Student: The target is a DUF2158 domain-containing protein from Alphaproteobacteria: MNETPWHMAYVEESKPDTYAPGAIVTLVTDGPDMAVIDHCAACNMVTVCWFDQNGYNEQVLPVEVLIDI

The starting binder is an antibody Fv: VH: QVQLVQSGAEVKKPGSSVKVSCKASGGSVNFQYASWVRQAPGQGLEWMGWILIKYGLTNYAQKFQGRVIITADESSNTAYMELNSLKSEDTAVYYCAKLNLLYGTTRESSDTFFFNIWGQGTMVTVSS VL: DIVLTQTPLSLPVSLGDQASISCRSSQSLLDRKGDNSLHWYLQKPGQSPKLLIYKASNRASGVPDRFSGSGSGTDFTLKISRVEAEDLGVYFCSQSFQLRSITFGAGTKLELK

Predicted structure:
């Protein structure tokens, strides 16, 4: 007997976890490494910050455009 | 069970363009990222680019930058890949794939991309 | 771009043999949380690729446990404990460590002697 669902193999969808303050994230496209200040799970928005040659930067971004790698 | 169904085979002349479609159907579809990968006859796999459908954000492999346009229609669960200025070297099977973002847990694992579900492939032949 | 070098390119086997396939990366695929962004796919003859292993060692749902992945950093291995006819085809490793420059190995063809 050799019935296997392998031809239908997959990994189940996952939901983003809440990023803790201090977590390091970047944009799924191209962008700087940023530190998480706050993650509003109810609104799916993350406040991030980073320093570069122009000084301190802070932005609020949708969680879907961020990745923690 | 989710399936990705691609448009039919195409024969094209050099210098023309091709647009291949990829429709997700069956089950509850979460087509967050769509990606395109090609395979020339007898050769390996080559990533072309992906799209984050909700925001229309794309990344293209450097080799295809300027020639490839990946788009999507969220309402129809369909992704598209357009390749311009075709050359004989572009003769290949073009696959769409659902690019899965597996989110990590808070402290112990990273977010990871991989190709979870693949379409049946679309043969594009470029010949004079 | 990260170059993935697979060896061997062709692996002739008899059914029931153990098979071992190597994937070597030009740079480390180990991230700061200890995960390796290296994945394995099987393309059976005349079919599209299918996911086998993600993050070096995790089997996708439904993949038989005769498949196992191991390795870290630059050196990765896929093993098949007892090759079956349905396992024949071309095995590709792929990295998503550079999510904006995803690459594949050249493939290893598992075929009957």

How does it sit on the target?

Tutor: Every structure and binding effect here is computed rather than measured. HC and LC mark the antibody's heavy and light chains, each numbered sequentially, and unmarked residues are the target's.

The LC framework surrounds Trp6, and both chains meet Tyr10 and Val11. CDR-H3 reaches Glu13 through Pro16, as well as Ile67 and Asp68. CDR-H2 covers Pro62, Glu64 and Val65, and joins CDR-L3 at the loop around Thr29. This design is our first incumbent, the best so far, on which mutants are built.

Student: What happens with HC Leu101 to Ala plus LC Ser61 to Arg?

Tutor: Predicted binding stays about the same. In CDR-L2, LC Arg61 keeps the backbone hydrogen bond with Tyr10, leans on that residue and adds a salt bridge to Glu12. In CDR-H3, however, HC Ala101 and HC Asp111 lose contact with Ile67. Gain and loss may cancel, and neither change is kept.

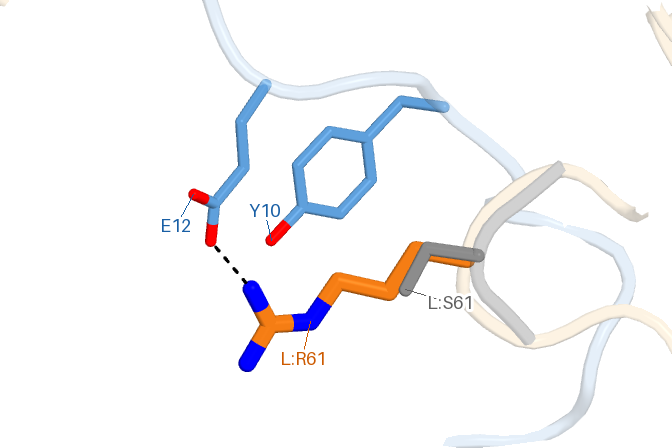
LC Ser61 to Arg beside Tyr10 and Glu12, with the old side chain gray, the new one orange and target residues blue. Dashes in these pictures mark polar contacts in a single prediction; a bond that most other predictions lack is treated as absent in the text.

Student: And HC Tyr103 to Phe?

Tutor: That is predicted to weaken binding greatly. The CDR-H3 tyrosine lies along Ser14, Lys15 and Pro16, with its backbone hydrogen-bonded to Ser14. With phenylalanine, the antibody cannot be placed reliably. Only a hydroxyl is removed, so a polar tip may matter, but the contacts don't explain so large a loss. Tyrosine stays.

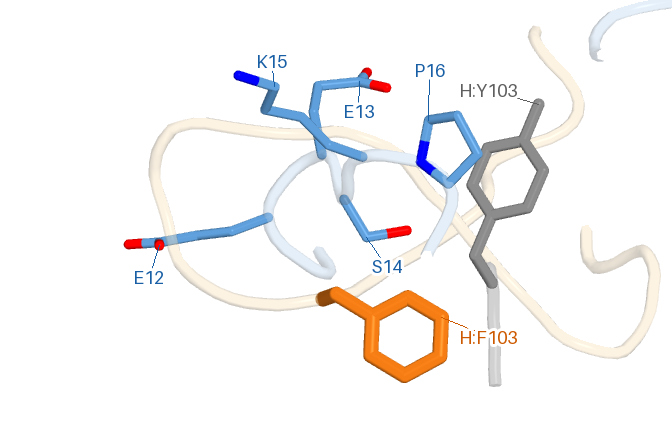
HC Tyr103 to Phe, laid onto the earlier pose beside Glu12 through Pro16.

Student: What about LC Arg32 to Ile?

Tutor: It leaves expected binding much as it is. The CDR-L1 arginine hydrogen-bonds to the backbone of Ile69, which isoleucine merely grazes, while HC Trp50 picks up contact with Thr29. That hydrogen bond seems dispensable, and the incumbent stands.

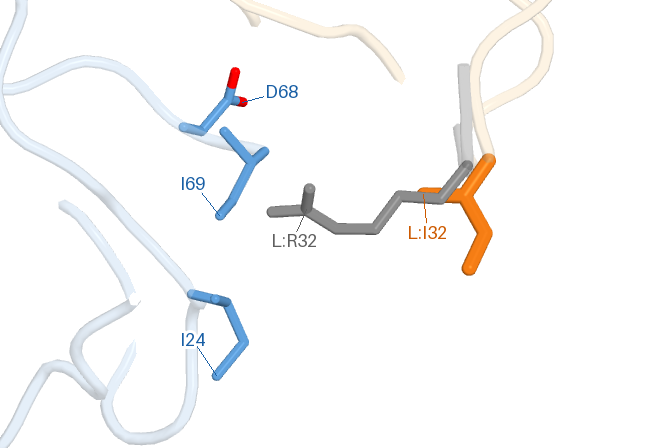
LC Arg32 to Ile near Ile24, Asp68 and Ile69.

Student: How does LC Arg100 to Lys fare?

Tutor: No real shift in binding is predicted. Arginine, in CDR-L3, hydrogen-bonds to the backbone of Leu27, Val28 and Thr29. Lysine lacks its broad, branched head and forms a salt bridge with Asp30 instead. The trade looks even and is not adopted.

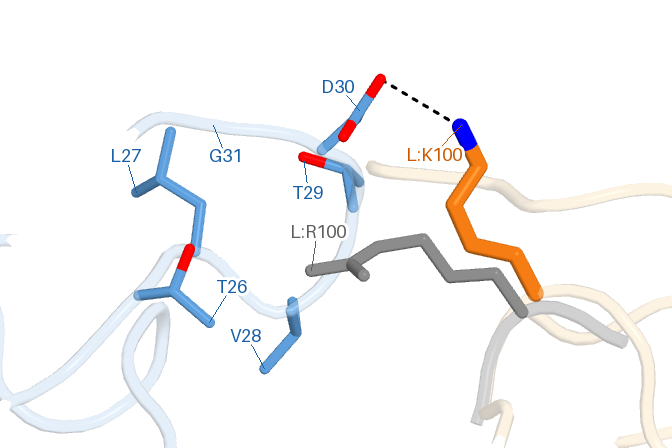
LC Arg100 to Lys beside Thr26 through Gly31.

Student: Suppose HC Thr106 to Ser accompanies LC Arg100 to Lys?

Tutor: Modelled binding is again level with the incumbent, which stays. Lysine makes the same trade. In CDR-H3, HC Thr106 only brushes Thr18 and Ala20, and serine only brushes Asp17, so the lost methyl group probably contributes little.

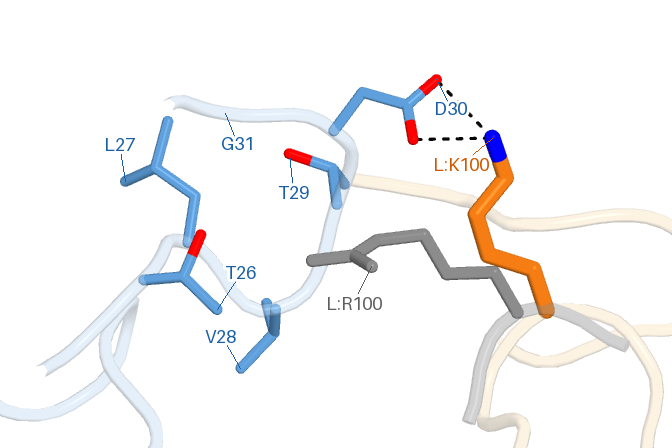
LC Arg100 to Lys in the paired mutant, near Leu27 through Asp30.

Student: What comes of HC Tyr103 to Lys with HC Phe113 to Val?

Tutor: The pair is predicted to be roughly neutral for binding, so it is set aside. HC Lys103 leaves the Ser14 stretch and hydrogen-bonds to Tyr19 and the backbone of Val63 and Leu66. The smaller HC Val113, also in CDR-H3, loses Ile67. Lysine's new bonds may make up for the lost packing, an option phenylalanine lacks at HC position 103.

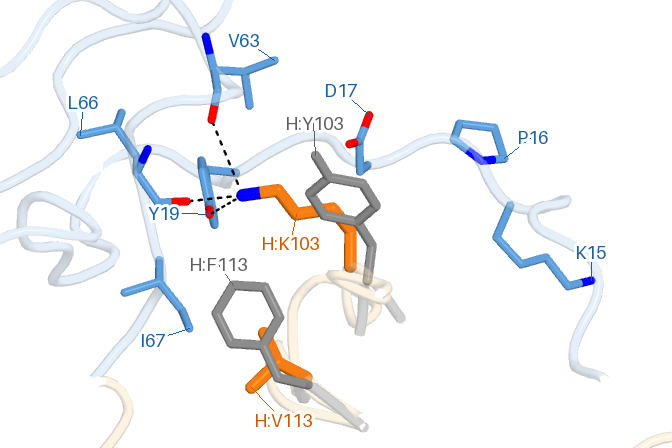
HC Tyr103 to Lys and HC Phe113 to Val, with Pro16, Tyr19, Val63, Leu66 and Ile67.

Student: And HC Lys54 to His?

Tutor: Computed binding hardly moves. The CDR-H2 lysine forms a salt bridge with Glu64, whereas histidine finds no lasting partner. The bridge appears to add little, as is common when water competes for the charges. The incumbent remains.

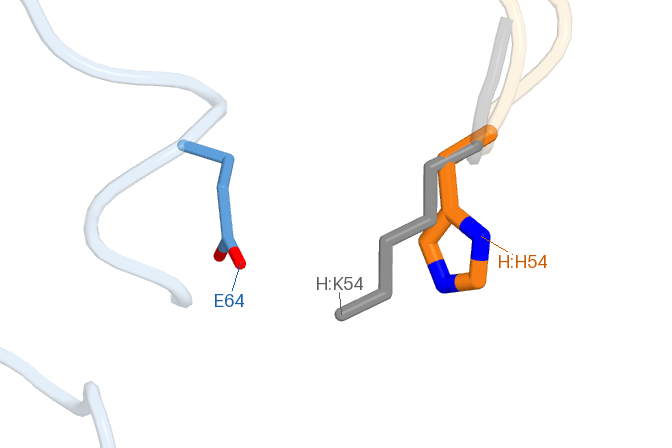
HC Lys54 to His near Glu64.

Student: What does LC Tyr54 to Phe do?

Tutor: It makes no appreciable difference to predicted binding and isn't retained. Either ring at this framework position rests against Val11, suggesting that the contact needs no hydroxyl.

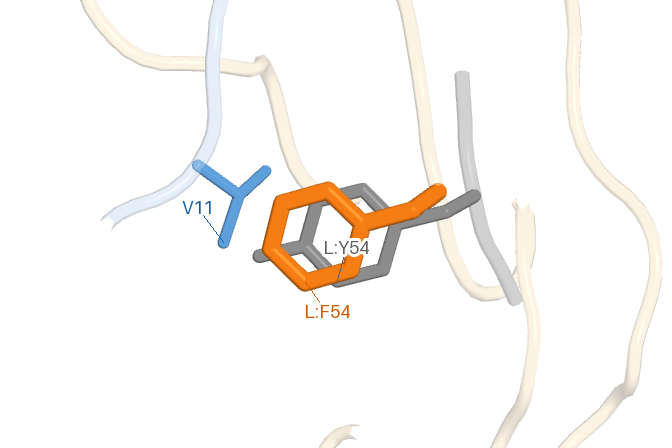
LC Tyr54 to Phe beside Val11.

Student: How about HC Phe113 to Leu with HC Asn116 to Ile?

Tutor: Binding is expected to hold steady. HC Leu113 loses Ile67. At the end of CDR-H3, HC Ile116 still meets Tyr10 and Val11, but its hydrocarbon side chain cannot hydrogen-bond to the Val11 backbone. Gains elsewhere, including a bond from HC Thr106 to the Thr18 backbone, may compensate. Neither change goes forward.

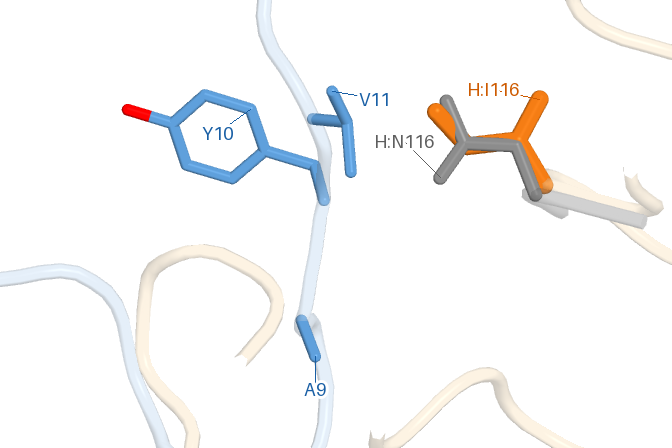
HC Asn116 to Ile beside Ala9, Tyr10 and Val11.

Student: What of HC Asn30 to Tyr with HC Tyr55 to Asn?

Tutor: Together they are predicted to weaken binding sharply, and both are dropped. HC Asn30, in CDR-H1, scarcely reaches Glu13, while HC Tyr55, in CDR-H2, covers Pro62, Glu64 and Val65 and hydrogen-bonds to Glu64. Losing that ring is a plausible cause, but the mutant has no trustworthy bound arrangement, and the two changes can't be separated.

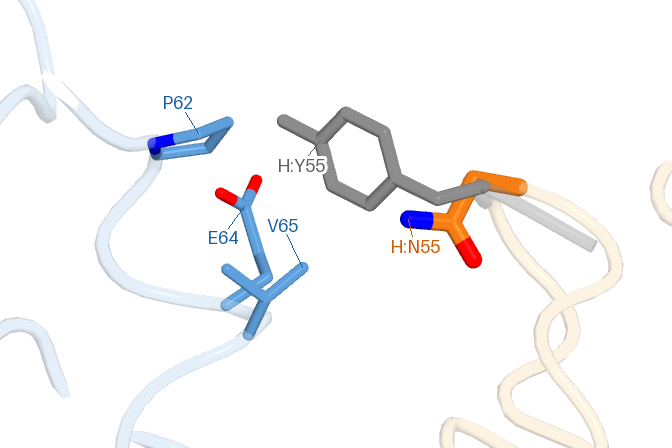
HC Tyr55 to Asn, with Pro62, Glu64 and Val65.

Student: And HC Leu101 to Arg?

Tutor: This is predicted to strengthen binding, and the mutant becomes the incumbent. Leucine offers a nonpolar contact with Ile67. Arginine instead hydrogen-bonds to the backbone of Glu64 and Leu66, while its own backbone bonds to Ser14, although HC Asp111 lets go of Asp68. A long hydrogen-bond donor probably suits these backbone carbonyls, which neither leucine nor alanine can satisfy.

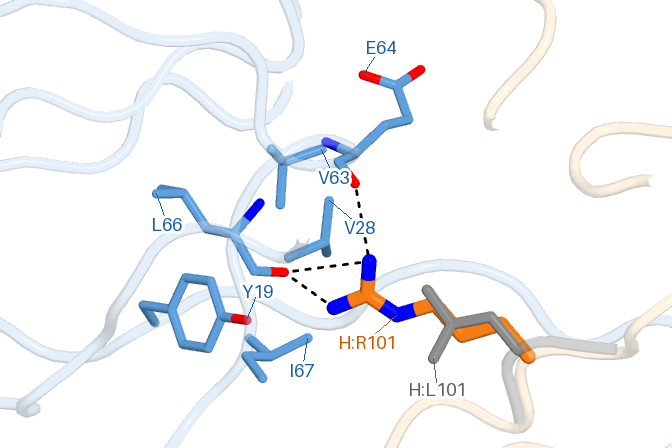
HC Leu101 to Arg among Tyr19, Glu64, Leu66 and Ile67.

Student: On that design, what does LC Leu99 to Ile do?

Tutor: Predicted binding is essentially unchanged, so leucine stays. In this incumbent the CDR-L3 leucine only skims Val28, whereas isoleucine settles against Val28 and Ile67. Meanwhile HC Arg101 loses its backbone bond to Ser14, perhaps offsetting the closer fit.

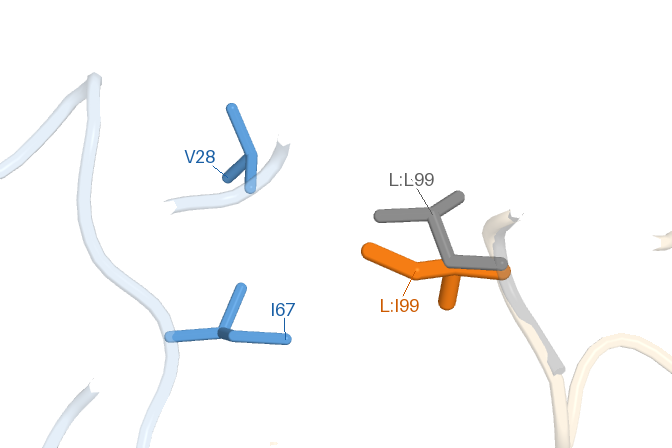
LC Leu99 to Ile beside Val28 and Ile67.

Student: What happens with HC Asn100 to Gly?

Tutor: Binding is predicted to strengthen, and glycine joins HC Arg101 in a new incumbent. Neither residue does more than graze the target around Glu13, so the effect is probably indirect: glycine's flexible backbone may let CDR-H3 settle differently. The backbone bond of HC Arg101 shifts from Ser14 to Glu13. At Glu64, HC Tyr33 gains a bond to the backbone and HC Leu52 gains packing, while the HC Lys54 salt bridge and HC Tyr55 hydrogen bond disappear.

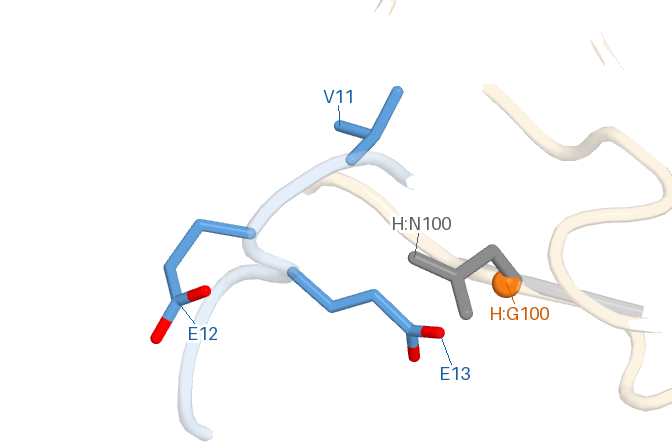
HC Asn100 to Gly near Val11, Glu12 and Glu13.

Student: With glycine in place, how does LC Leu99 to Ile fare?

Tutor: It is about even with the incumbent in modelled binding and is left out. Leucine now rests on Val28, and isoleucine adds Ile67. Extra contact need not bring a benefit.

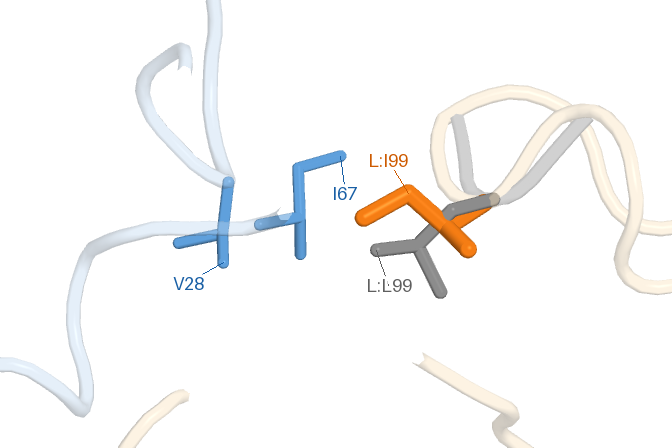
LC Leu99 to Ile, with Val28 and Ile67.

Student: And HC Ser109 to Asp?

Tutor: Little effect on binding is predicted. This CDR-H3 serine has no stable target contact, and aspartate only just reaches Asp68, so the position seems peripheral. Elsewhere LC Glu86 gains a hydrogen bond to Trp6, while some packing on Tyr19 and Val11 goes. Serine stays.

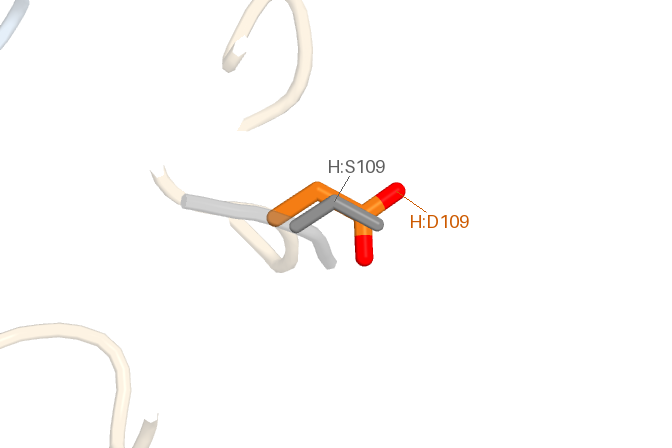
HC Ser109 to Asp, with no target residue close enough to draw.

Student: What does LC Arg100 to Lys do on this incumbent?

Tutor: Expected binding remains similar, and arginine is kept. Here it lies against Thr29 and Asp30. Lysine gives up Thr29 and forms a salt bridge with Asp30, so either positive side chain seems acceptable beside this acidic residue.

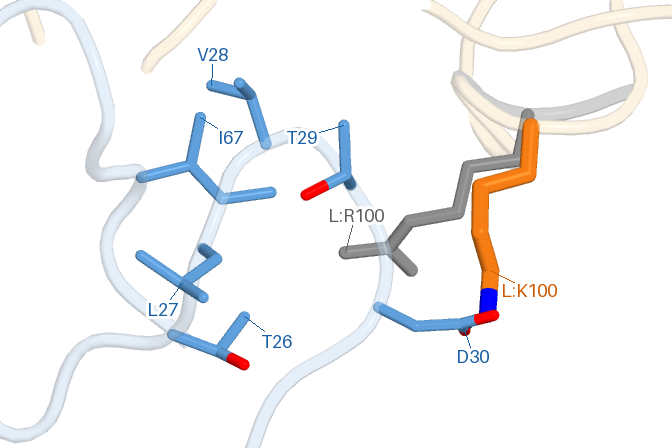
LC Arg100 to Lys near Thr26 through Asp30 and Ile67.

Student: How about HC Tyr55 to Phe with HC Asp111 to Tyr?

Tutor: The combination is predicted to weaken binding, so the incumbent holds. HC Phe55 preserves the packing on Pro62, Glu64 and Val65. In CDR-H3, HC Tyr111 removes a negative charge close to Asp68 but sacrifices hydrogen bonds to Tyr19 and the Asp68 backbone. HC Arg101 also loses bonds that it makes to Ser14 and Tyr19 in this comparison. A disrupted polar network is the likelier cause, though neither change appears alone.

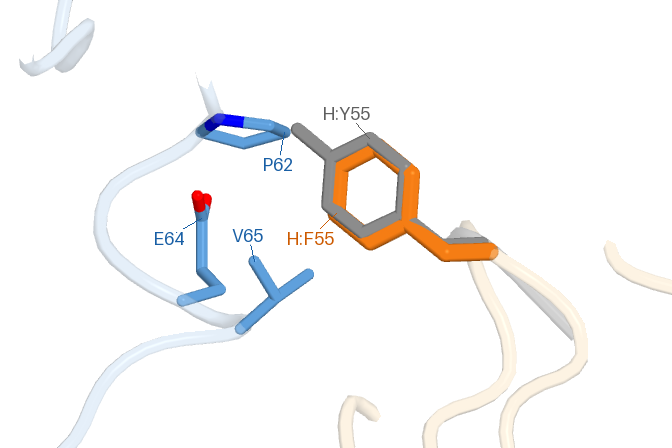
HC Tyr55 to Phe beside Pro62, Glu64 and Val65.

Student: And HC Asn59 to Trp with LC Asp31 to Ser?

Tutor: These are predicted to strengthen binding, and both enter the incumbent. In CDR-H2, HC Asn59 touches Thr29 and hydrogen-bonds to the Val28 backbone. Tryptophan gives up that bond and spreads across Thr29 and Asp30. HC Trp50 gains Thr29, and HC Lys54 and HC Tyr55 recover their bonds to Glu64. LC position 31, in CDR-L1, has no persistent contact either way, though shedding a negative charge may suit this acidic target. Either change, or both, could be responsible.

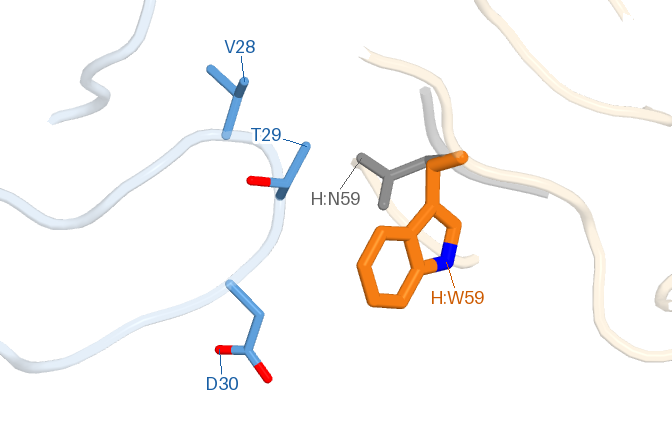
HC Asn59 to Trp beside Val28, Thr29 and Asp30.

Student: Which design comes out best overall?

Tutor: The one carrying HC Asn59 to Trp, HC Asn100 to Gly, HC Leu101 to Arg and LC Asp31 to Ser: VH: QVQLVQSGAEVKKPGSSVKVSCKASGGSVNFQYASWVRQAPGQGLEWMGWILIKYGLTWYAQKFQGRVIITADESSNTAYMELNSLKSEDTAVYYCAKLGRLYGTTRESSDTFFFNIWGQGTMVTVSS VL: DIVLTQTPLSLPVSLGDQASISCRSSQSLLSRKGDNSLHWYLQKPGQSPKLLIYKASNRASGVPDRFSGSGSGTDFTLKISRVEAEDLGVYFCSQSFQLRSITFGAGTKLELK

It is predicted to bind far more strongly than the starting design, and its interface is modelled with confidence.

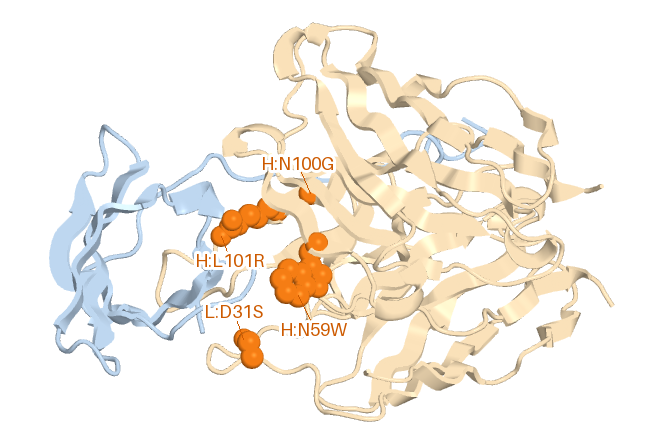
The final complex, with the target pale blue, the binder pale orange and side chains that differ from the start as orange spheres.

Student: So what does this target want from a binder?

Tutor: The predictions favor a long hydrogen-bond donor, HC Arg101, reaching the backbone of Glu64 and Leu66, with flexible HC Gly100 beside it. Each has support from a single change. They also favor, as a pair, broad HC Trp59 over Thr29 and Asp30 and neutral LC Ser31.

Around these, they favor keeping an aromatic ring at HC position 55, tyrosine at HC position 103 and the hydrogen bonds of HC Asp111, although the evidence at 55 and 111 comes from paired changes. The LC framework contacts with Trp6 largely persist, but their importance is untested.

The changes to avoid are HC Tyr103 to Phe and, less certainly, shrinking HC Tyr55 or putting a bulky ring in place of HC Asp111. Swapping salt bridges or adjusting nonpolar contact with Ile67 brings little predicted gain in these mutants.